The target, a putative bacterial nucleotidyltransferase: MKYQEVITILKDHQSELNNKGVLHAGVFGSVARGEANVHSDIDLLIDLDENKIPDLFAYANLLSYIQDLFANSQVDIANRATLKPHVRPSTEKDYLNAF

The starting binder, a nanobody: QVQLQESGGGLVQAGGSLRLSCAASGTISRNTLMGWYRQAPGKQREWVAGIIGEDGTRYADFVKGRFTISRDNAKNTVFLQMNSLKPEDTAVYYCNRAVSYSGENAGPWGKGTQVTVSS

In silico complex, binder last:
Amino acid sequence: MKYQEVITILKDHQSELNNKGVLHAGVFGSVARGEANVHSDIDLLIDLDENKIPDLFAYANLLSYIQDLFANSQVDIANRATLKPHVRPSTEKDYLNAF
Amino acid sequence: QVQLQESGGGLVQAGGSLRLSCAASGTISRNTLMGWYRQAPGKQREWVAGIIGEDGTRYADFVKGRFTISRDNAKNTVFLQMNSLKPEDTAVYYCNRAVSYSGENAGPWGKGTQVTVSS
């Protein structure tokens, strides 16, 4: 899947993602670098409004919703607020914002 | 479907530690909420801990920092590190997809792994 397709899907679902607690979303990793193949994961970076995510089951529902947007690919969803310091620079360097 | 097998239980003295493992026969999506449950004789199965994504962990109140859930996606394995064990932690421990605190509708349950804590 090309990064433009990923960004389009995220933008098209922005209202529902916002309702489920996503403030910002974008793509990083091999898809963002244009290096993805048919086996590549889609790496997403999101910012969360935790006030809209009251428990672990609400968070599970959000991640299931995002995964279902990309039915043919495995989605790896990372929370910007909890990125490990050693991976943050490369993640932010690759990042392409959808909203 | 993916099968889950619990291991790592045993007999330990109060204050001791055990590390439980939940090995999956195949890939479990990182976006699936996985959980540990326990059931003591004559009691209802109760939720212990859950993990989803990279940082989504939650624990039952009785854990009080004594247990840590983690996973190794490369090994398709979820772990429960249990420290400062008490006799009341004695139970059969199960892992499964976590769809509710009671574990209803989680699908098939494995045999579990027995944890016995002596005083």

The site combines a largely hydrophobic helical surface (target L56, F57, Y59, A60 and L63) with a more polar region around target D41, Q67, Q74 and the V75–I77 strand. All structures here are computed, and every statement about binding rests on a prediction rather than a measurement. Numbering is sequential along each chain, not by an antibody scheme, and residues belong to the binder unless marked as the target's. Each variant is built from and compared with the template, the best design so far.

## Variant 1: S29→H + I52→T

In CDR1, S29 grazes target Q67 and Q74, while I52 in CDR2 rests against target L56, Y59, A60 and L63. Predicted affinity is lower. No reliable pose emerges, but threonine may be too small and polar for that hydrophobic patch.

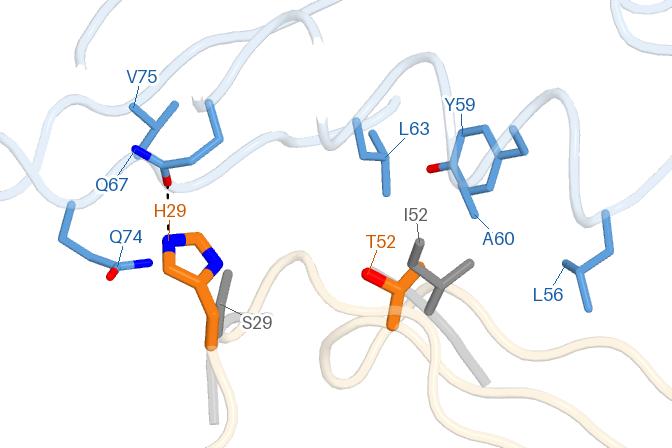
S29→H and I52→T, with old side chains gray, new ones orange, and target residues, including L56, L63 and Q67, blue. Each close-up shows one of several predicted models, with close polar atoms joined by dashes; a bond that most other predictions lack is treated as absent in the text.

## Variant 2: R30→Y + A98→T

R30 in CDR1 forms salt bridges with target D41 and D76, and A98 in CDR3 brushes target F57. The calculation strongly disfavors the pair. The binder cannot be placed confidently, though losing the positive charge that faces those aspartates is a plausible cause.

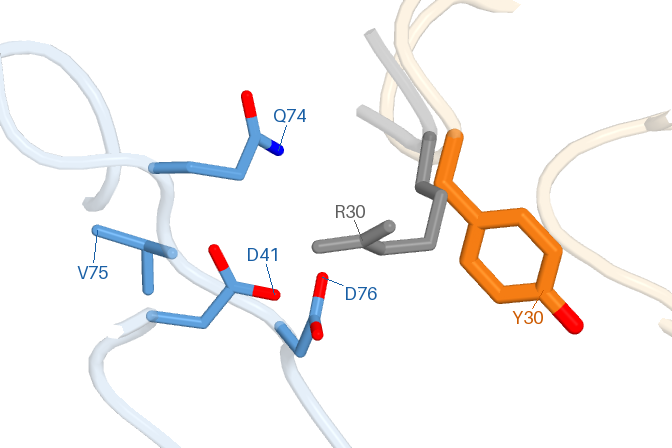
R30→Y beside target D41 and D76.

## Variant 3: A98→Y + Y101→K

Both CDR3 residues meet target F57, A98 lightly and Y101 more fully. This variant is expected to be a much weaker binder. Its pose is uncertain, and either crowding at 98 or the lost ring at 101 could contribute.

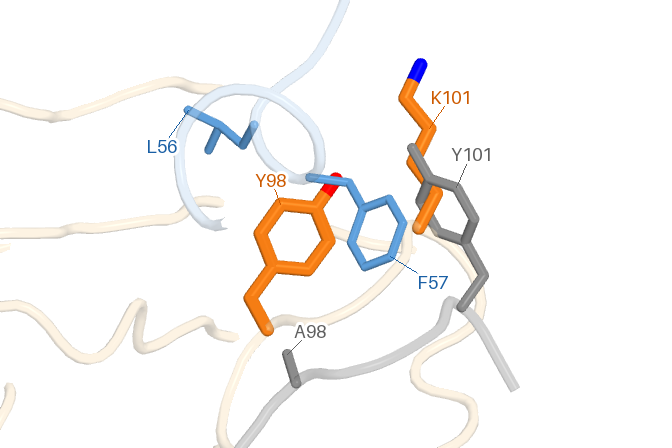
A98→Y and Y101→K near target L56 and F57.

## Variant 4: S29→N + T57→R

S29 only just reaches target Q67 and Q74, and T57 in CDR2 skims target L56. Predicted binding is improved, and this becomes the template. N29 lies against target Q67 and hydrogen-bonds to it, while R57 stays peripheral. Binder D55 also gains packing and a hydrogen bond with target Y59. Asparagine's longer reach probably helps, although neither mutation is tested alone.

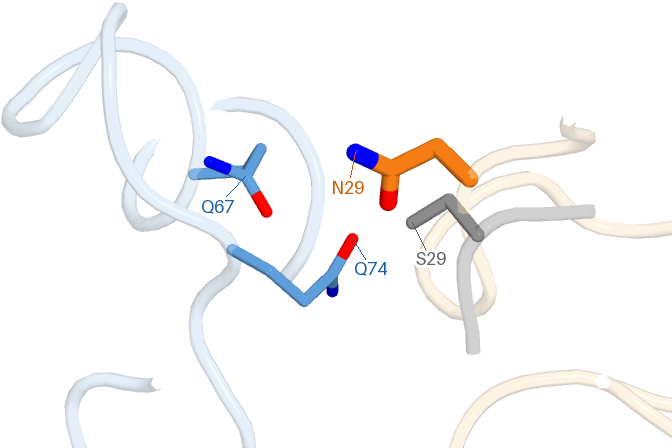
S29→N with target Q67 and Q74.

## Variant 5: V99→N + Y101→G

V99 in CDR3 grazes target F57, against which Y101 packs. Predicted affinity is lower. N99 makes no lasting contact and G101 scarcely reaches that ring, suggesting a cost for uncovering it.

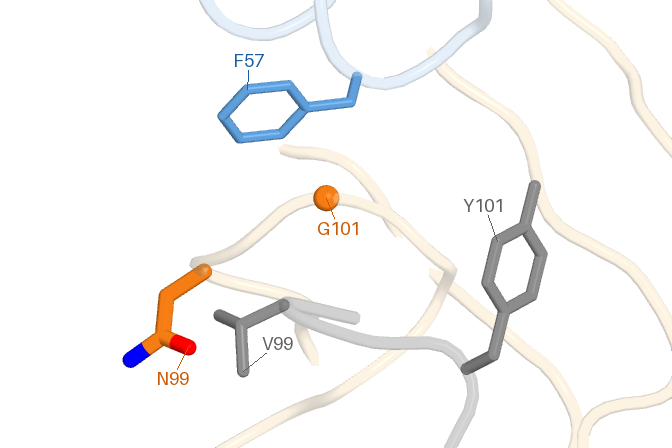
V99→N and Y101→G near target F57, with the old binder laid onto the new pose.

## Variant 6: D55→L + Y101→I

D55 in CDR2 lies against target Y59 and hydrogen-bonds to target Y59, N79 and T82; Y101 covers target F57. Predicted binding is sharply reduced. There is no dependable pose, but leucine's side chain cannot make those hydrogen bonds, which may explain part of the loss.

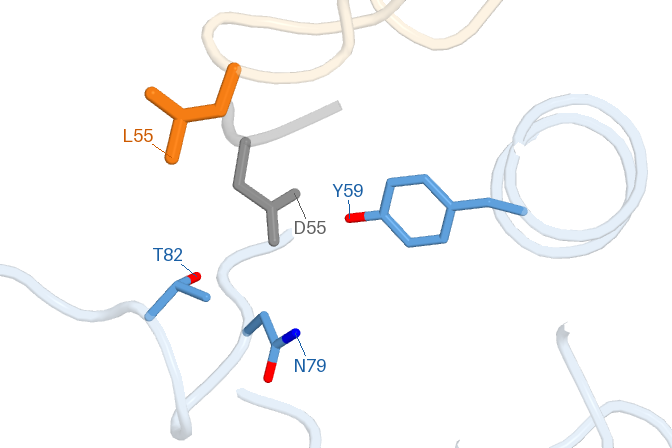
D55→L among target Y59, N79 and T82.

## Variant 7: L33→P

L33 in CDR1 nestles against target L56, F57 and A60. This single mutation is strongly disfavored by the calculation. No reliable pose results. Proline probably gives up hydrophobic packing and, being rigid and lacking an amide hydrogen, may also distort the backbone.

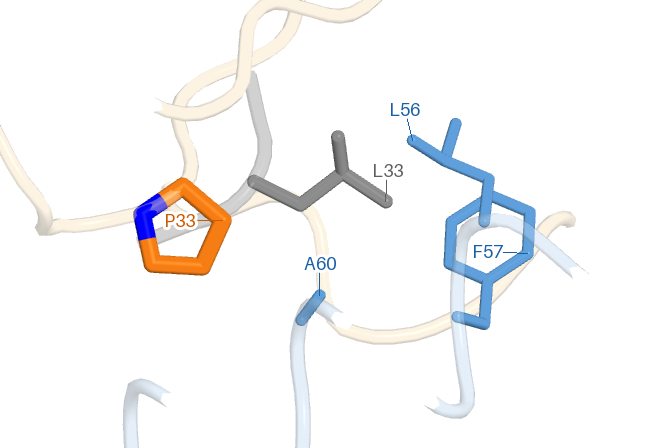
L33→P facing target L56, F57 and A60.

## Variant 8: R30→Y + L33→V + S100→M

In this template, R30 packs and forms a salt bridge with target D76, L33 meets target L56, F57 and A60, and S100 in CDR3 brushes target F57. Predicted affinity is far lower. The pose is unresolved, but lost charge at 30 and shorter reach at 33 would both fit earlier results.

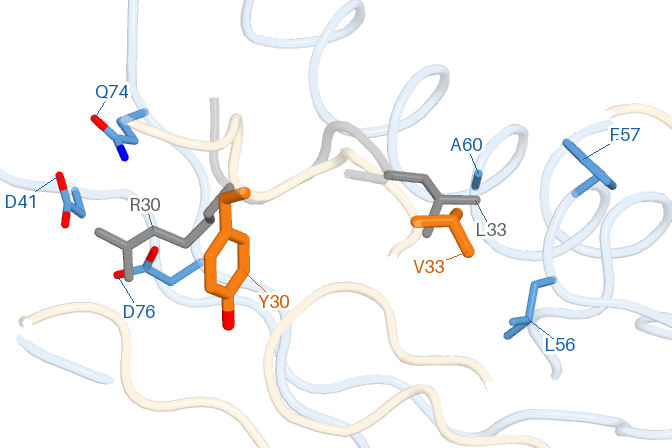
R30→Y and L33→V with target D41, L56, F57, A60 and D76.

## Variant 9: N29→T + I52→R + R57→K

N29 hydrogen-bonds to target Q67, I52 sits on the hydrophobic helix, and R57 skims target L56. A much weaker binder is expected. With no trustworthy pose, the cause remains an inference: burying arginine's charge at 52 would probably be costly.

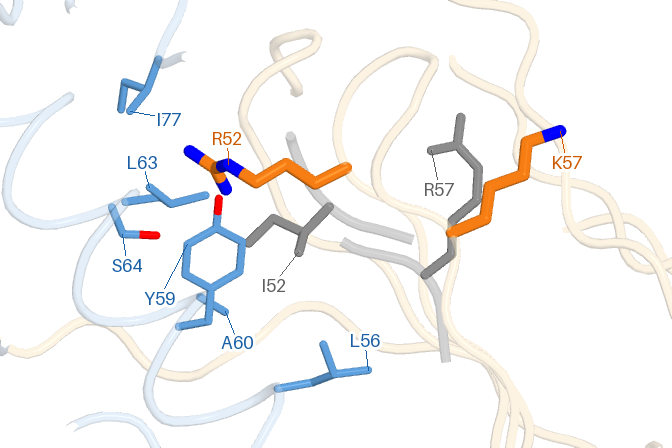
I52→R and R57→K near target L56, Y59, A60 and L63.

## Variant 10: N29→V + D55→L + R58→E

N29 hydrogen-bonds to target Q67, and D55 to target Y59, N79 and T82, while R58 in CDR2 leans on target L56. Predicted binding is reduced. V29 loses steady contact, L55 merely rests against target T82, and E58 still meets target L56. The missing hydrogen bonds are a likely cause, and the effect of E58 cannot be separated.

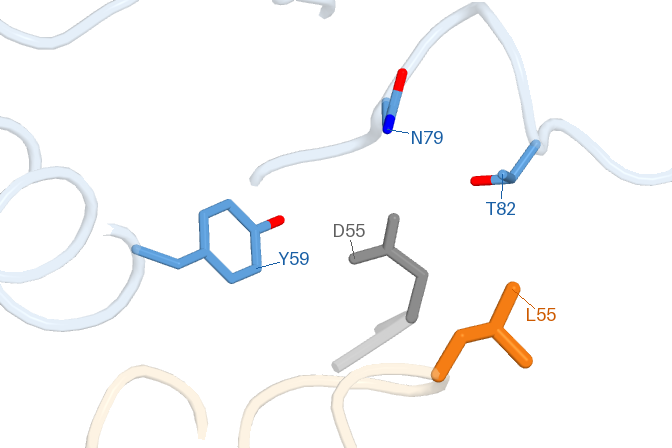
D55→L beside target Y59, N79 and T82.

## Variant 11: G56→L

G56 in CDR2, having no side chain, makes only glancing contact with target L56 and Y59. The calculation favors the mutation, which joins the template. The new leucine packs against both residues, probably burying hydrophobic surface that glycine leaves open. Elsewhere, N29 gains a hydrogen bond to target Q74, framework W47 meets target F57, and E54 no longer lies near the like charge of target D76. Binder D55 loses its contacts with target Y59, so these appear dispensable.

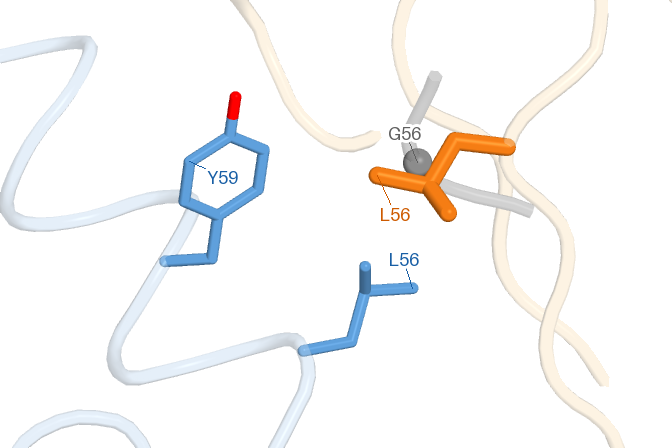
Binder G56→L with target L56 and Y59.

## Variant 12: V99→L

V99 lies at the fringe of target F57. Predicted binding is essentially unchanged, and the template keeps valine. Leucine touches the ring just as lightly, so its extra bulk seems to add little.

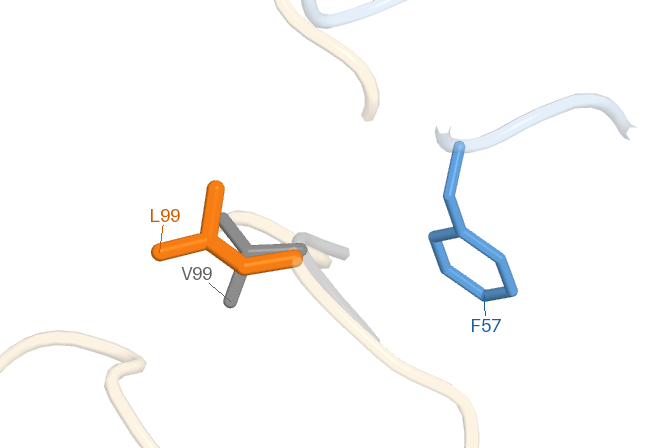
V99→L near target F57.

## Variant 13: R57→T + R58→E + Y101→R

R57 now has no persistent contact, R58 leans on target L56, and Y101 on target F57. Predicted affinity is higher, and all three mutations are carried forward. The restored T57 grazes target L56, while E58 packs against that residue and hydrogen-bonds to its backbone. R101 keeps the contact with target F57, as arginine's long chain and flat end can lie along a ring. The backbone bond, absent with E58 in variant 10, may contribute, but the credit cannot be divided.

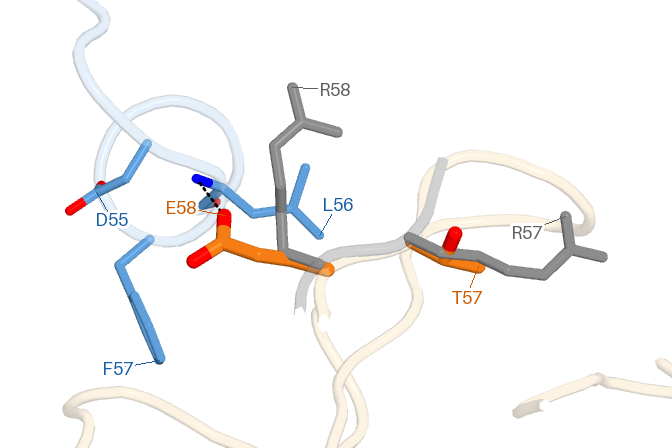
R57→T and R58→E beside target D55, L56 and F57.

## Variant 14: E58→I

E58 engages target L56 through packing and the backbone hydrogen bond. Predicted affinity falls steeply. Isoleucine preserves the packing alone, which points to the hydrogen bond as the valuable part.

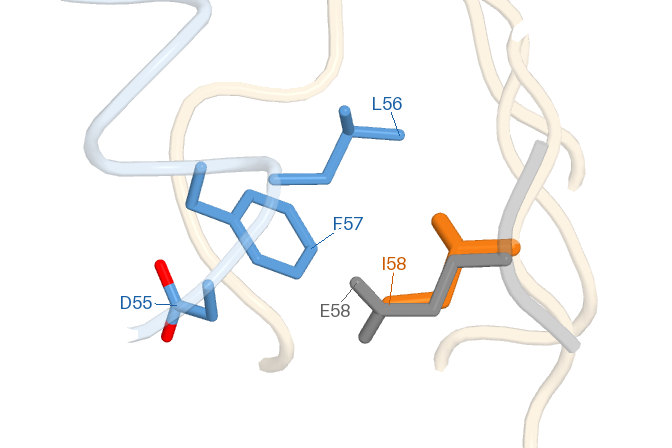
E58→I with target D55, L56 and F57.

## Variant 15: N29→V + I52→T + R101→P

N29 hydrogen-bonds to target Q74, I52 contacts target L56, A60 and L63, and R101 lies against target F57. The combination is heavily disfavored by the calculation. No pose is dependable enough to show why, though V29 and T52 each appear in an earlier disfavored variant.

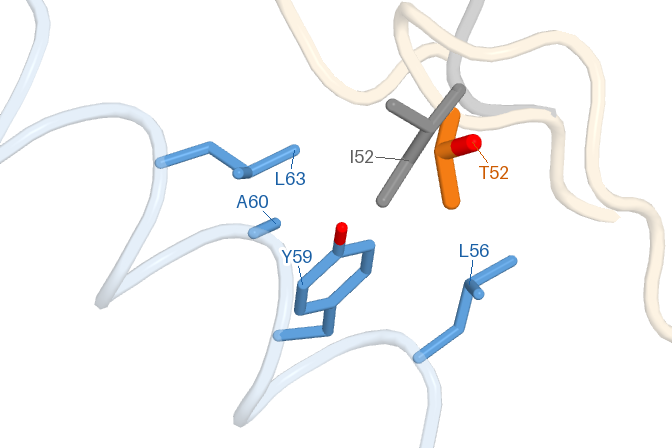
I52→T near target L56, Y59, A60 and L63, with the variant laid onto the template's pose.

## Variant 16: E58→W

The template's E58 rests on target L56 and bonds to its backbone. With tryptophan, a weaker binder is expected. W58 packs against target D55 and L56 without the hydrogen bond. Its broader contact may explain why the loss is milder than with isoleucine.

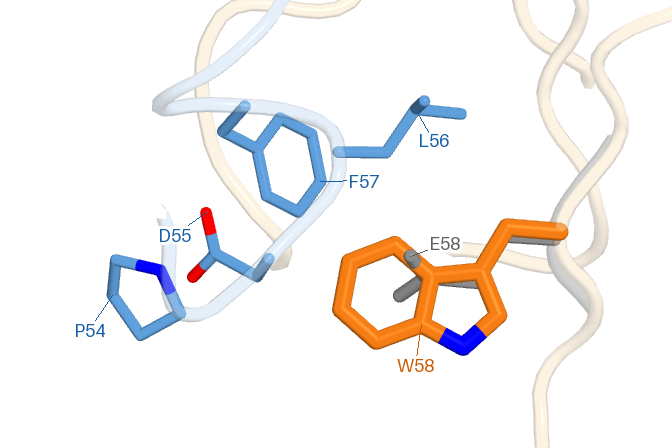
E58→W beside target P54, D55, L56 and F57.

## Variant 17: N31→D + R101→P

N31 in CDR1 touches target L63 and hydrogen-bonds to target Q67 and the backbone of target V75; R101 covers target F57. Predicted binding is greatly reduced. Both new residues keep their packing, but the hydrogen bonds at 31 vanish, as does the one from N29 to target Q74. Aspartate lacks asparagine's donor group, a likely cause, although proline may also contribute.

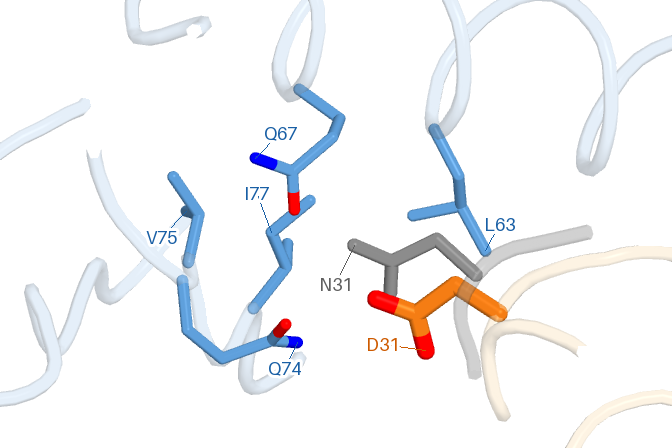
N31→D among target L63, Q67, Q74 and V75.

## The final design

The best design overall is variant 13: QVQLQESGGGLVQAGGSLRLSCAASGTINRNTLMGWYRQAPGKQREWVAGIIGEDLTEYADFVKGRFTISRDNAKNTVFLQMNSLKPEDTAVYYCNRAVSRSGENAGPWGKGTQVTVSS

It differs from the start by S29→N + G56→L + R58→E + Y101→R. Its interface is modelled with confidence, and its predicted affinity is far higher.

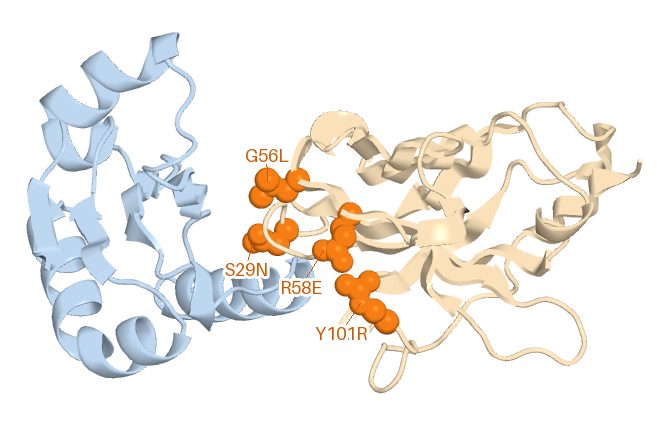
The final complex, with the target pale blue, the binder pale orange, and side chains that differ from the start as orange spheres.

The predictions favor a hydrophobic center flanked by specific polar contacts. Aliphatic side chains at binder positions 33, 52 and 56 cover the target helix, while W47 and a large residue at 101, tyrosine or arginine, pack against target F57. In CDR1, the preferred pattern is asparagine at 29 and 31 for hydrogen bonding, with a positive R30 facing target D41 and D76. At 58, glutamate bonded to the backbone of target L56 is favored over the hydrophobic residues tried.

Single mutations argue most clearly against proline at 33, glycine at 56, and isoleucine or tryptophan at 58. Combined mutations suggest also avoiding polar or charged residues at 52, leucine at 55, and loss of the charge at 30 or the hydrogen-bond donor at 31.